The target was a ubiquitin-protein ligase from lamiids, possibly a single domain of it.

Target sequence: MEIHCPNIRGIRRNGFVQPFLSSTLIKCFPSLKLLNLSDSSIGDRDLLTLVTSNSRLEYLDIMRCQSLMLYMHIIKGAHRRIAEIHYD

Starting minibinder: QPDPSDAVITPIALDIGLSDSNKKNLKKVAKKAAKGGQSVTIKSKDAKASARSKNGDLYISFKTKNFQLDIVLSRNPDGSWDADINEKKLN

Backbone model:
Amino acid sequence: MEIHCPNIRGIRRNGFVQPFLSSTLIKCFPSLKLLNLSDSSIGDRDLLTLVTSNSRLEYLDIMRCQSLMLYMHIIKGAHRRIAEIHYD
Amino acid sequence: QPDPSDAVITPIALDIGLSDSNKKNLKKVAKKAAKGGQSVTIKSKDAKASARSKNGDLYISFKTKNFQLDIVLSRNPDGSWDADINEKKLN
């Protein structure tokens, strides 16, 4: 049984209690265009999965995500698909 | 058509590990507030679920001794929704 999230186009979710974000976003919000994850605990693997799996995303904010270590190569690739990415 | 509050509450409840009863109460207050436009609250032994609507937007709150979750659902002009989800540890 598959749950469709009908019209959620933008999500802002930040905070420090996020055990595994990318699979939830991919499965539950397939039409998502805007995602603000600033100040979250997203890691490199989740970021890679997110940017390679969601083809409709137009905006991503990952400012101040202290669990990101080697994200620059991921971001370079993601810019070809996501028009606006905010990072430090 | 699935309710936008169900669409957001279900995956968030799974992600943060809400009990089935807390998830059910949170969905119930959100649906009632969306219908009536007034504040709705359900208290249980160790948790409080509340919601209200204002100008078509839906404000959903869940609080325990150690944790608070706030969700704001805002309707866009094209009929889509944005979700603002704030999670806070309380100590």

All structures and binding effects described here were inferred by computation, not observed in experiments.

## Mutant 1

I12L/D15L/S80N left predicted binding unchanged, so the starting sequence remained the working design. In a shifted pose, binder L12 moved from target R13 to I8 and F29, and N80 lay against target R9 instead of N7. Binder L15 traded a salt bridge with target R13 for contact with I11, L21, T24 and L25. The added nonpolar contact may have offset the lost charge pair.

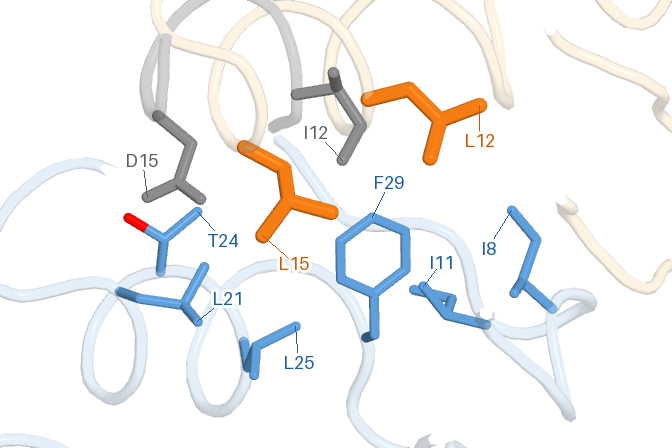
D15L and I12L, with the old binder laid onto the new pose, old side chains in gray, new ones in orange, and target I8, I11, L21, T24, L25 and F29 in blue. In every panel, a dashed line is a polar contact in that particular model; only those that persist from model to model count as bonds in the text.

## Mutant 2

K63R/S80T/A83L improved predicted binding and became the working design. Binder L83 kept alanine's backbone hydrogen bonds to target G10 and R12, while its longer side chain reached I11 and F29. Binder position 80 switched from target N7 to R9, and position 63 had no stable contact before or after. Covering hydrophobic surface with leucine was a plausible cause, although that edit was not tested alone.

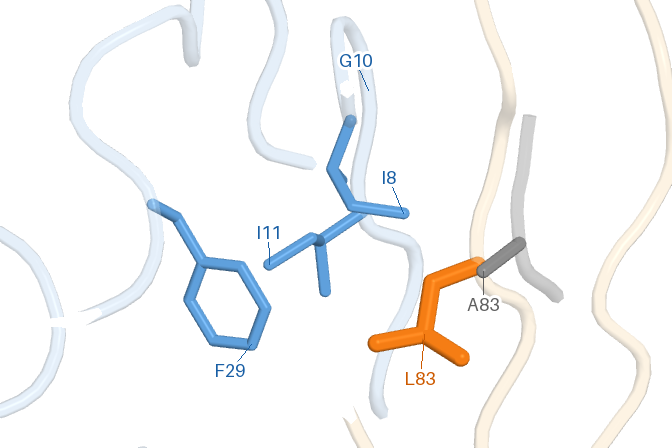
A83L with target I8, G10, I11 and F29.

## Mutant 3

P4R/K35F/D82M was predicted to be neutral and was not kept. Binder M82 gave up a salt bridge to target R9 and a hydrogen bond to the G10 backbone, resting against G10 and R12 instead, which may have compensated. Binder positions 4 and 35 made marginal contact at most.

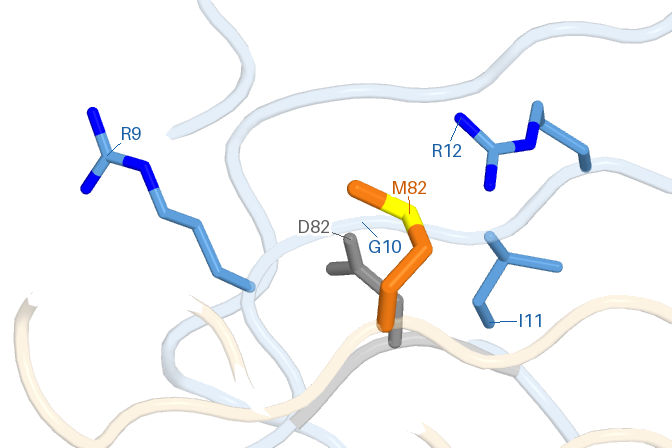
D82M with target R9, G10, I11 and R12.

## Mutant 4

P11Q/A34K/N76T gave a predicted loss. Binder P11 had sat against target C28 and F29, whereas the polar glutamine contacted I3 instead. Binder K34 lacked alanine's backbone hydrogen bond to target I3, and T76 made firmer contact with target R9. Uncovering the nonpolar C28/F29 patch may have contributed to the loss.

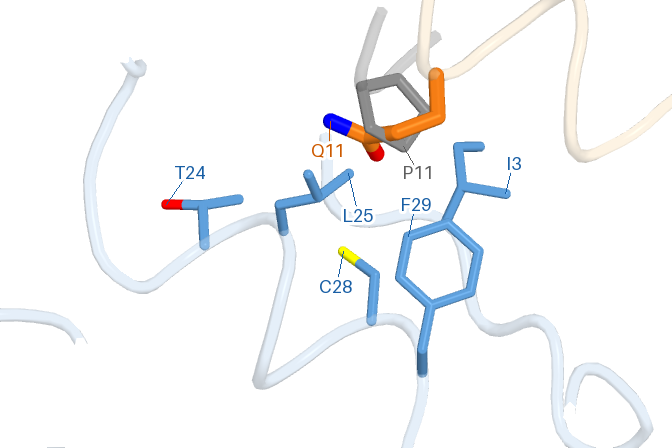
P11Q with target I3, T24, L25, C28 and F29.

## Mutant 5

The calculation disfavored P2I/E87G. Binder E87 had formed a salt bridge with target R13, a backbone hydrogen bond with N14 and a contact with V17. Glycine, uncharged and poor at holding a strand in shape, only grazed target N14 to F16. This seemed the likelier cause, since binder position 2 was peripheral with either residue.

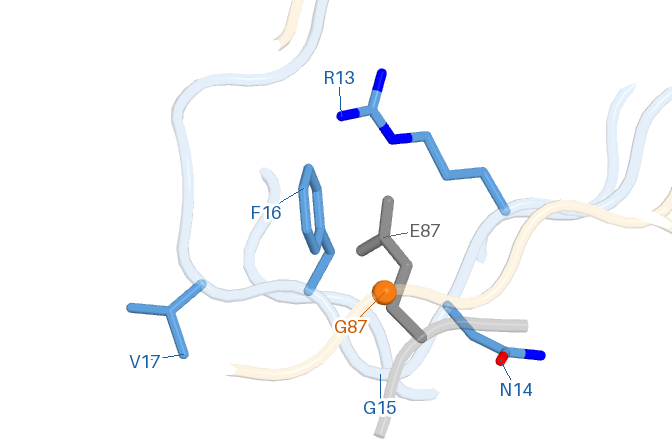
E87G with target R13, N14, G15, F16 and V17.

## Mutant 6

P2I/G56Y/L58P sharply reduced predicted binding. Binder L58 lost its contact with target I3, Y56 made no stable contact, and I2 remained peripheral. Elsewhere, binder T80 and D84 lost packing against target R9 and R12. Proline lacks the backbone NH used in strand pairing, so it may have distorted the binder's third strand.

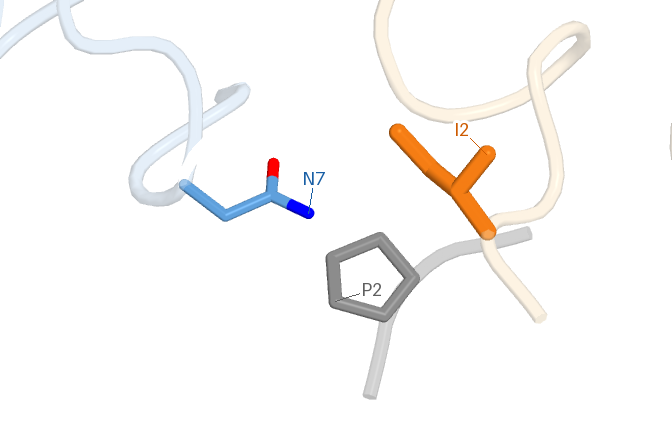
P2I near target N7, with the old binder laid onto the new pose.

## Mutant 7

With P2V/A34Y, predicted binding was essentially unchanged, and the edits were dropped. Neither new residue contacted the target consistently. The backbone hydrogen bond from binder position 34 to target I3 disappeared, suggesting that it was dispensable or was offset by new contacts from binder V8 and P11 to target I8 and I3.

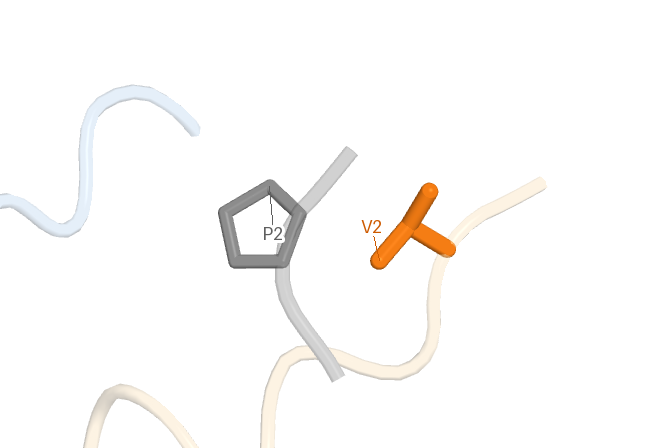
P2V, with the old binder laid onto the new pose and no target residue close enough to draw.

## Mutant 8

D3Y/K35R/L83F was expected to reduce affinity. Binder F83 retained leucine's interactions and added target I8, while Y3 and R35 had no stable target contact. Binder N86 lost a hydrogen bond to target N14. The rigid ring may have fitted less well than leucine, but the contacts did not clearly explain the result.

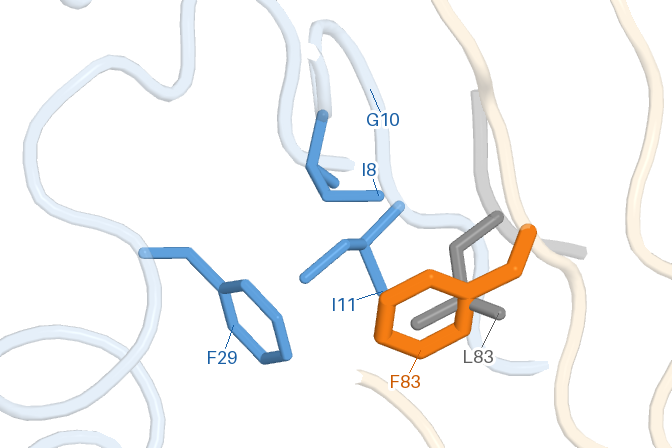
L83F with target I8, G10, I11 and F29.

## Mutant 9

I12F/L83I was predicted to be deleterious. In a shifted pose, binder F12 reached target R13 and F29, where isoleucine had made no stable contact. Binder I83 kept leucine's interactions and added target I8. These extra contacts did not account for the outcome.

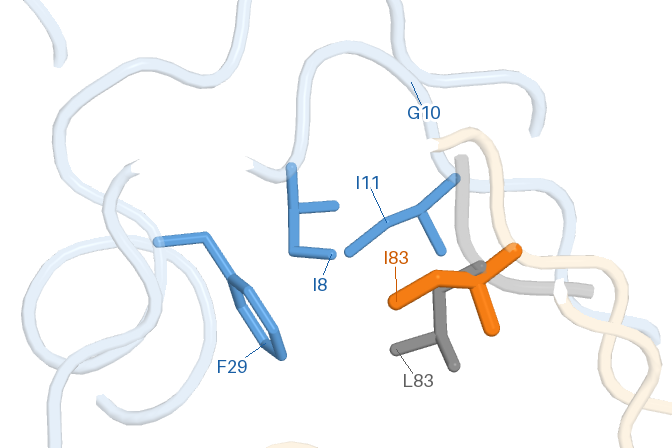
L83I with target I8, G10, I11 and F29.

## Mutant 10

Predicted binding was reduced by D57W/I85E/E87Y. Binder E85 gained a salt bridge to target R13 but lost a backbone hydrogen bond to N14. Binder Y87 lost glutamate's interactions with target R13, N14 and V17, and W57 made no stable contact. The pose shifted, separating binder P11 from target C28 and binder L83 from target F29. Relocating the negative charge apparently did not make up for these losses.

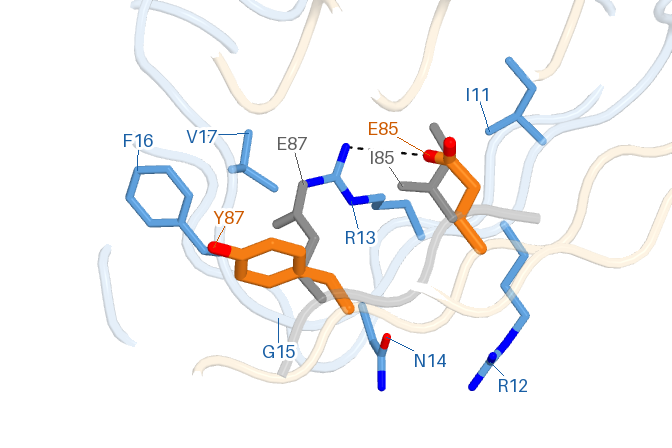
I85E and E87Y with target I11 through V17.

## Mutant 11

T80V/E87R produced a predicted loss. Binder V80 lay against target R9 as threonine had. Binder R87, however, only brushed target N14, F16, V17 and Q18 in a shifted pose. The salt bridge to target R13 was gone, and placing a second positive charge near it was probably unfavorable.

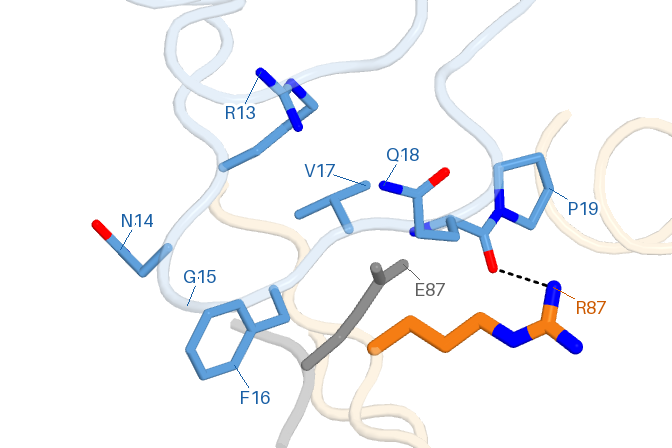
E87R with target R13 through P19.

## Mutant 12

I12Y/N76Q was disfavored by the calculation. Neither new side chain held a target contact, although binder N76 had lightly touched target R9. The pose shifted and binder D82 lost its salt bridge to target R9, so the effect may have been indirect.

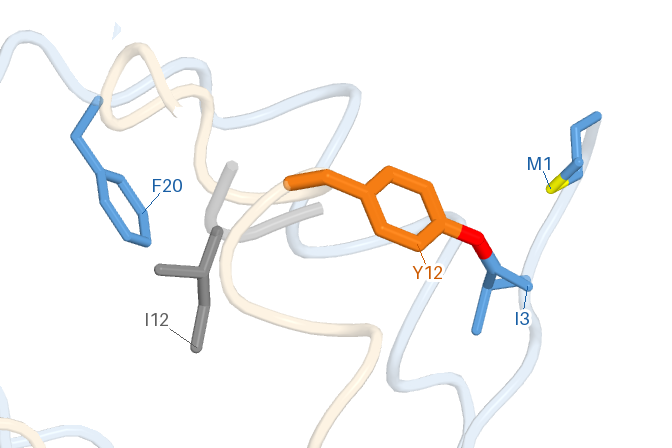
I12Y with target M1, I3 and F20.

## Mutant 13

L58I/I85Y produced a predicted gain and became the working design. Binder Y85 kept the backbone hydrogen bond to target R12 and the contact with R13, but lost the bond to N14. Binder I58 no longer reached target I3. The pose shifted, bringing binder P4 and V8 against target I8. That packing, or an aromatic ring beside the arginine, may have helped, but the two edits were not separated.

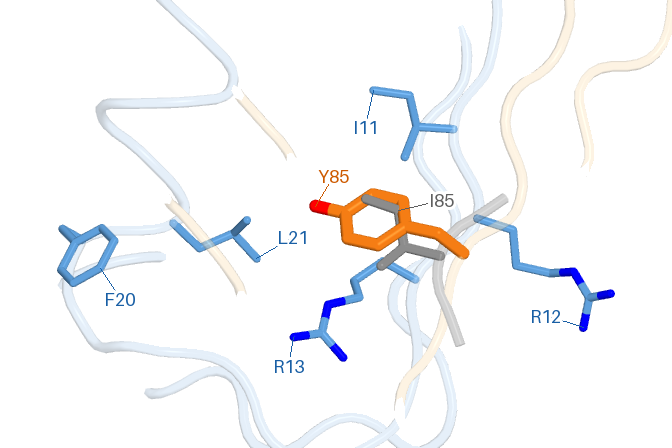
I85Y with target I11, R12, R13, F20 and L21.

## Mutant 14

L14V/L83I reduced predicted binding. Binder V14 lost a faint contact with target T24, while I83 again added target I8 to leucine's contacts. Both mutants containing L83I thus fared worse in the calculation, hinting that a side chain branched next to the backbone fitted poorly here, though each carried another edit.

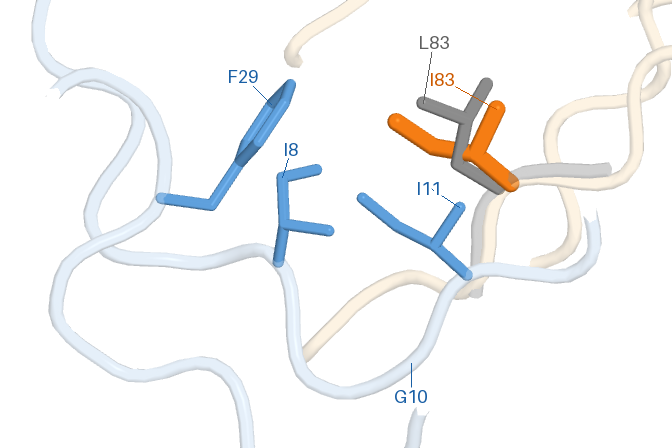
L83I with target I8, G10, I11 and F29.

## Mutant 15

P4A/D15V/D82S caused a large predicted loss. Binder A4 no longer reached target I8, and V15 exchanged the R13 salt bridge and L21 contact for target T24. Binder S82 lost the salt bridge to target R9 and the hydrogen bond to G10. Each aspartate had been replaced in an earlier neutral mutant, so the cost may have come from losing both together, or from substitutes too small to compensate.

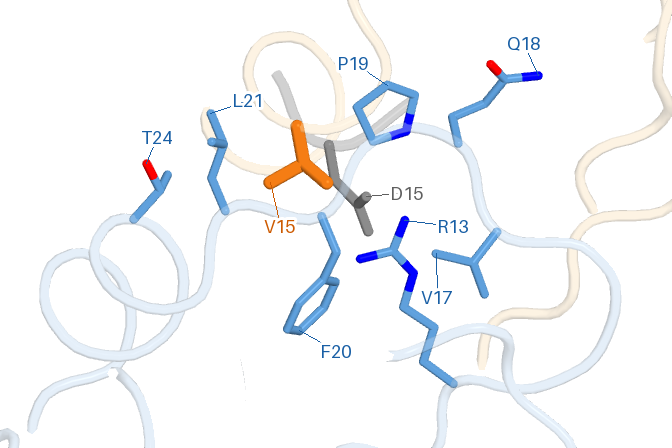
D15V with target R13, V17 through L21, and T24.

## Mutant 16

P4K/L73I/T80V was predicted to be deleterious. Binder K4 lost proline's contact with target I8, and I73 lost a slight contact with the same residue. Binder V80 sat more firmly against target R9. P4R had been part of a neutral mutant before proline engaged I8, so position 4 may have mattered only once that contact had formed.

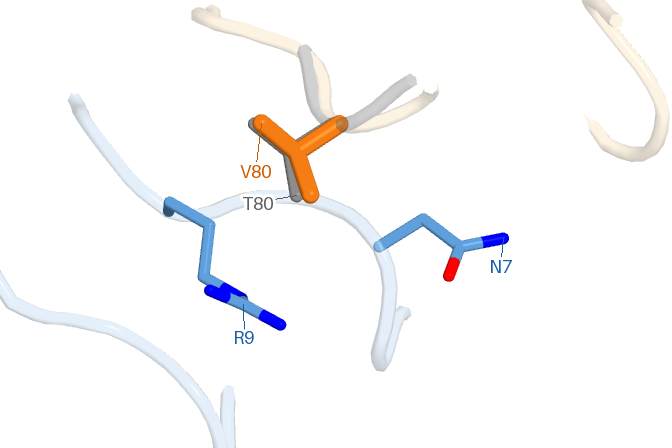
T80V with target N7 and R9.

## Final design

Mutant 13 was the best design overall, carrying L58I/K63R/S80T/A83L/I85Y. Its predicted binding was greatly improved over the start, and its interface was modelled with confidence.

Final sequence: QPDPSDAVITPIALDIGLSDSNKKNLKKVAKKAAKGGQSVTIKSKDAKASARSKNGDIYISFRTKNFQLDIVLSRNPDGTWDLDYNEKKLN

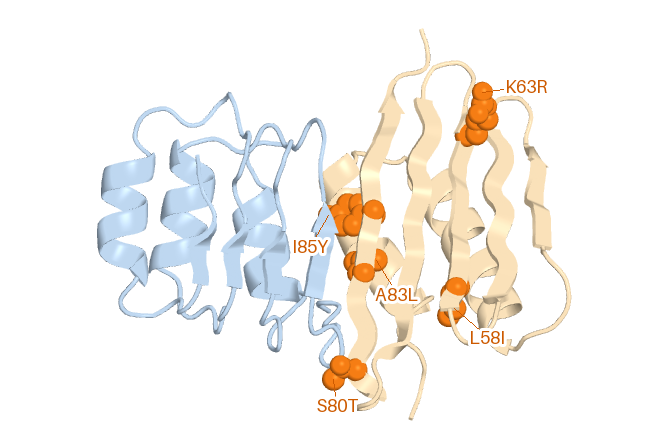
The final complex, with the target in pale blue, the binder in pale orange, and side chains that differ from the start as orange spheres.

## What the predictions favored

The predictions favored a binder strand paired with the target's backbone, with binder W81, L83 and Y85 hydrogen-bonded to target N7, R9, G10 and R12. Leucine was the preferred residue at binder position 83, covering target I11 and F29, and tyrosine was accommodated at 85 beside target R13. Compact nonpolar side chains extended the interface, with binder P4 and V8 on target I8 and binder P11 on target C28 and F29.

The target's arginines were matched by acidic residues: binder D82 with R9, D84 with R12 and D15 with R13. Binder N76 also hydrogen-bonded to target R9. Every mutant that replaced binder E87 was disfavored, although that residue was not among the final model's stable contacts.

The calculations argued against proline within the strand at binder position 58, polar or shorter replacements for P11 and the final P4, isoleucine or phenylalanine at 83, and removing the acids at 15 and 82 together. Aromatic residues at 12 also appeared only in disfavored mutants. Because every mutant combined edits, these preferences remained inferences about individual positions.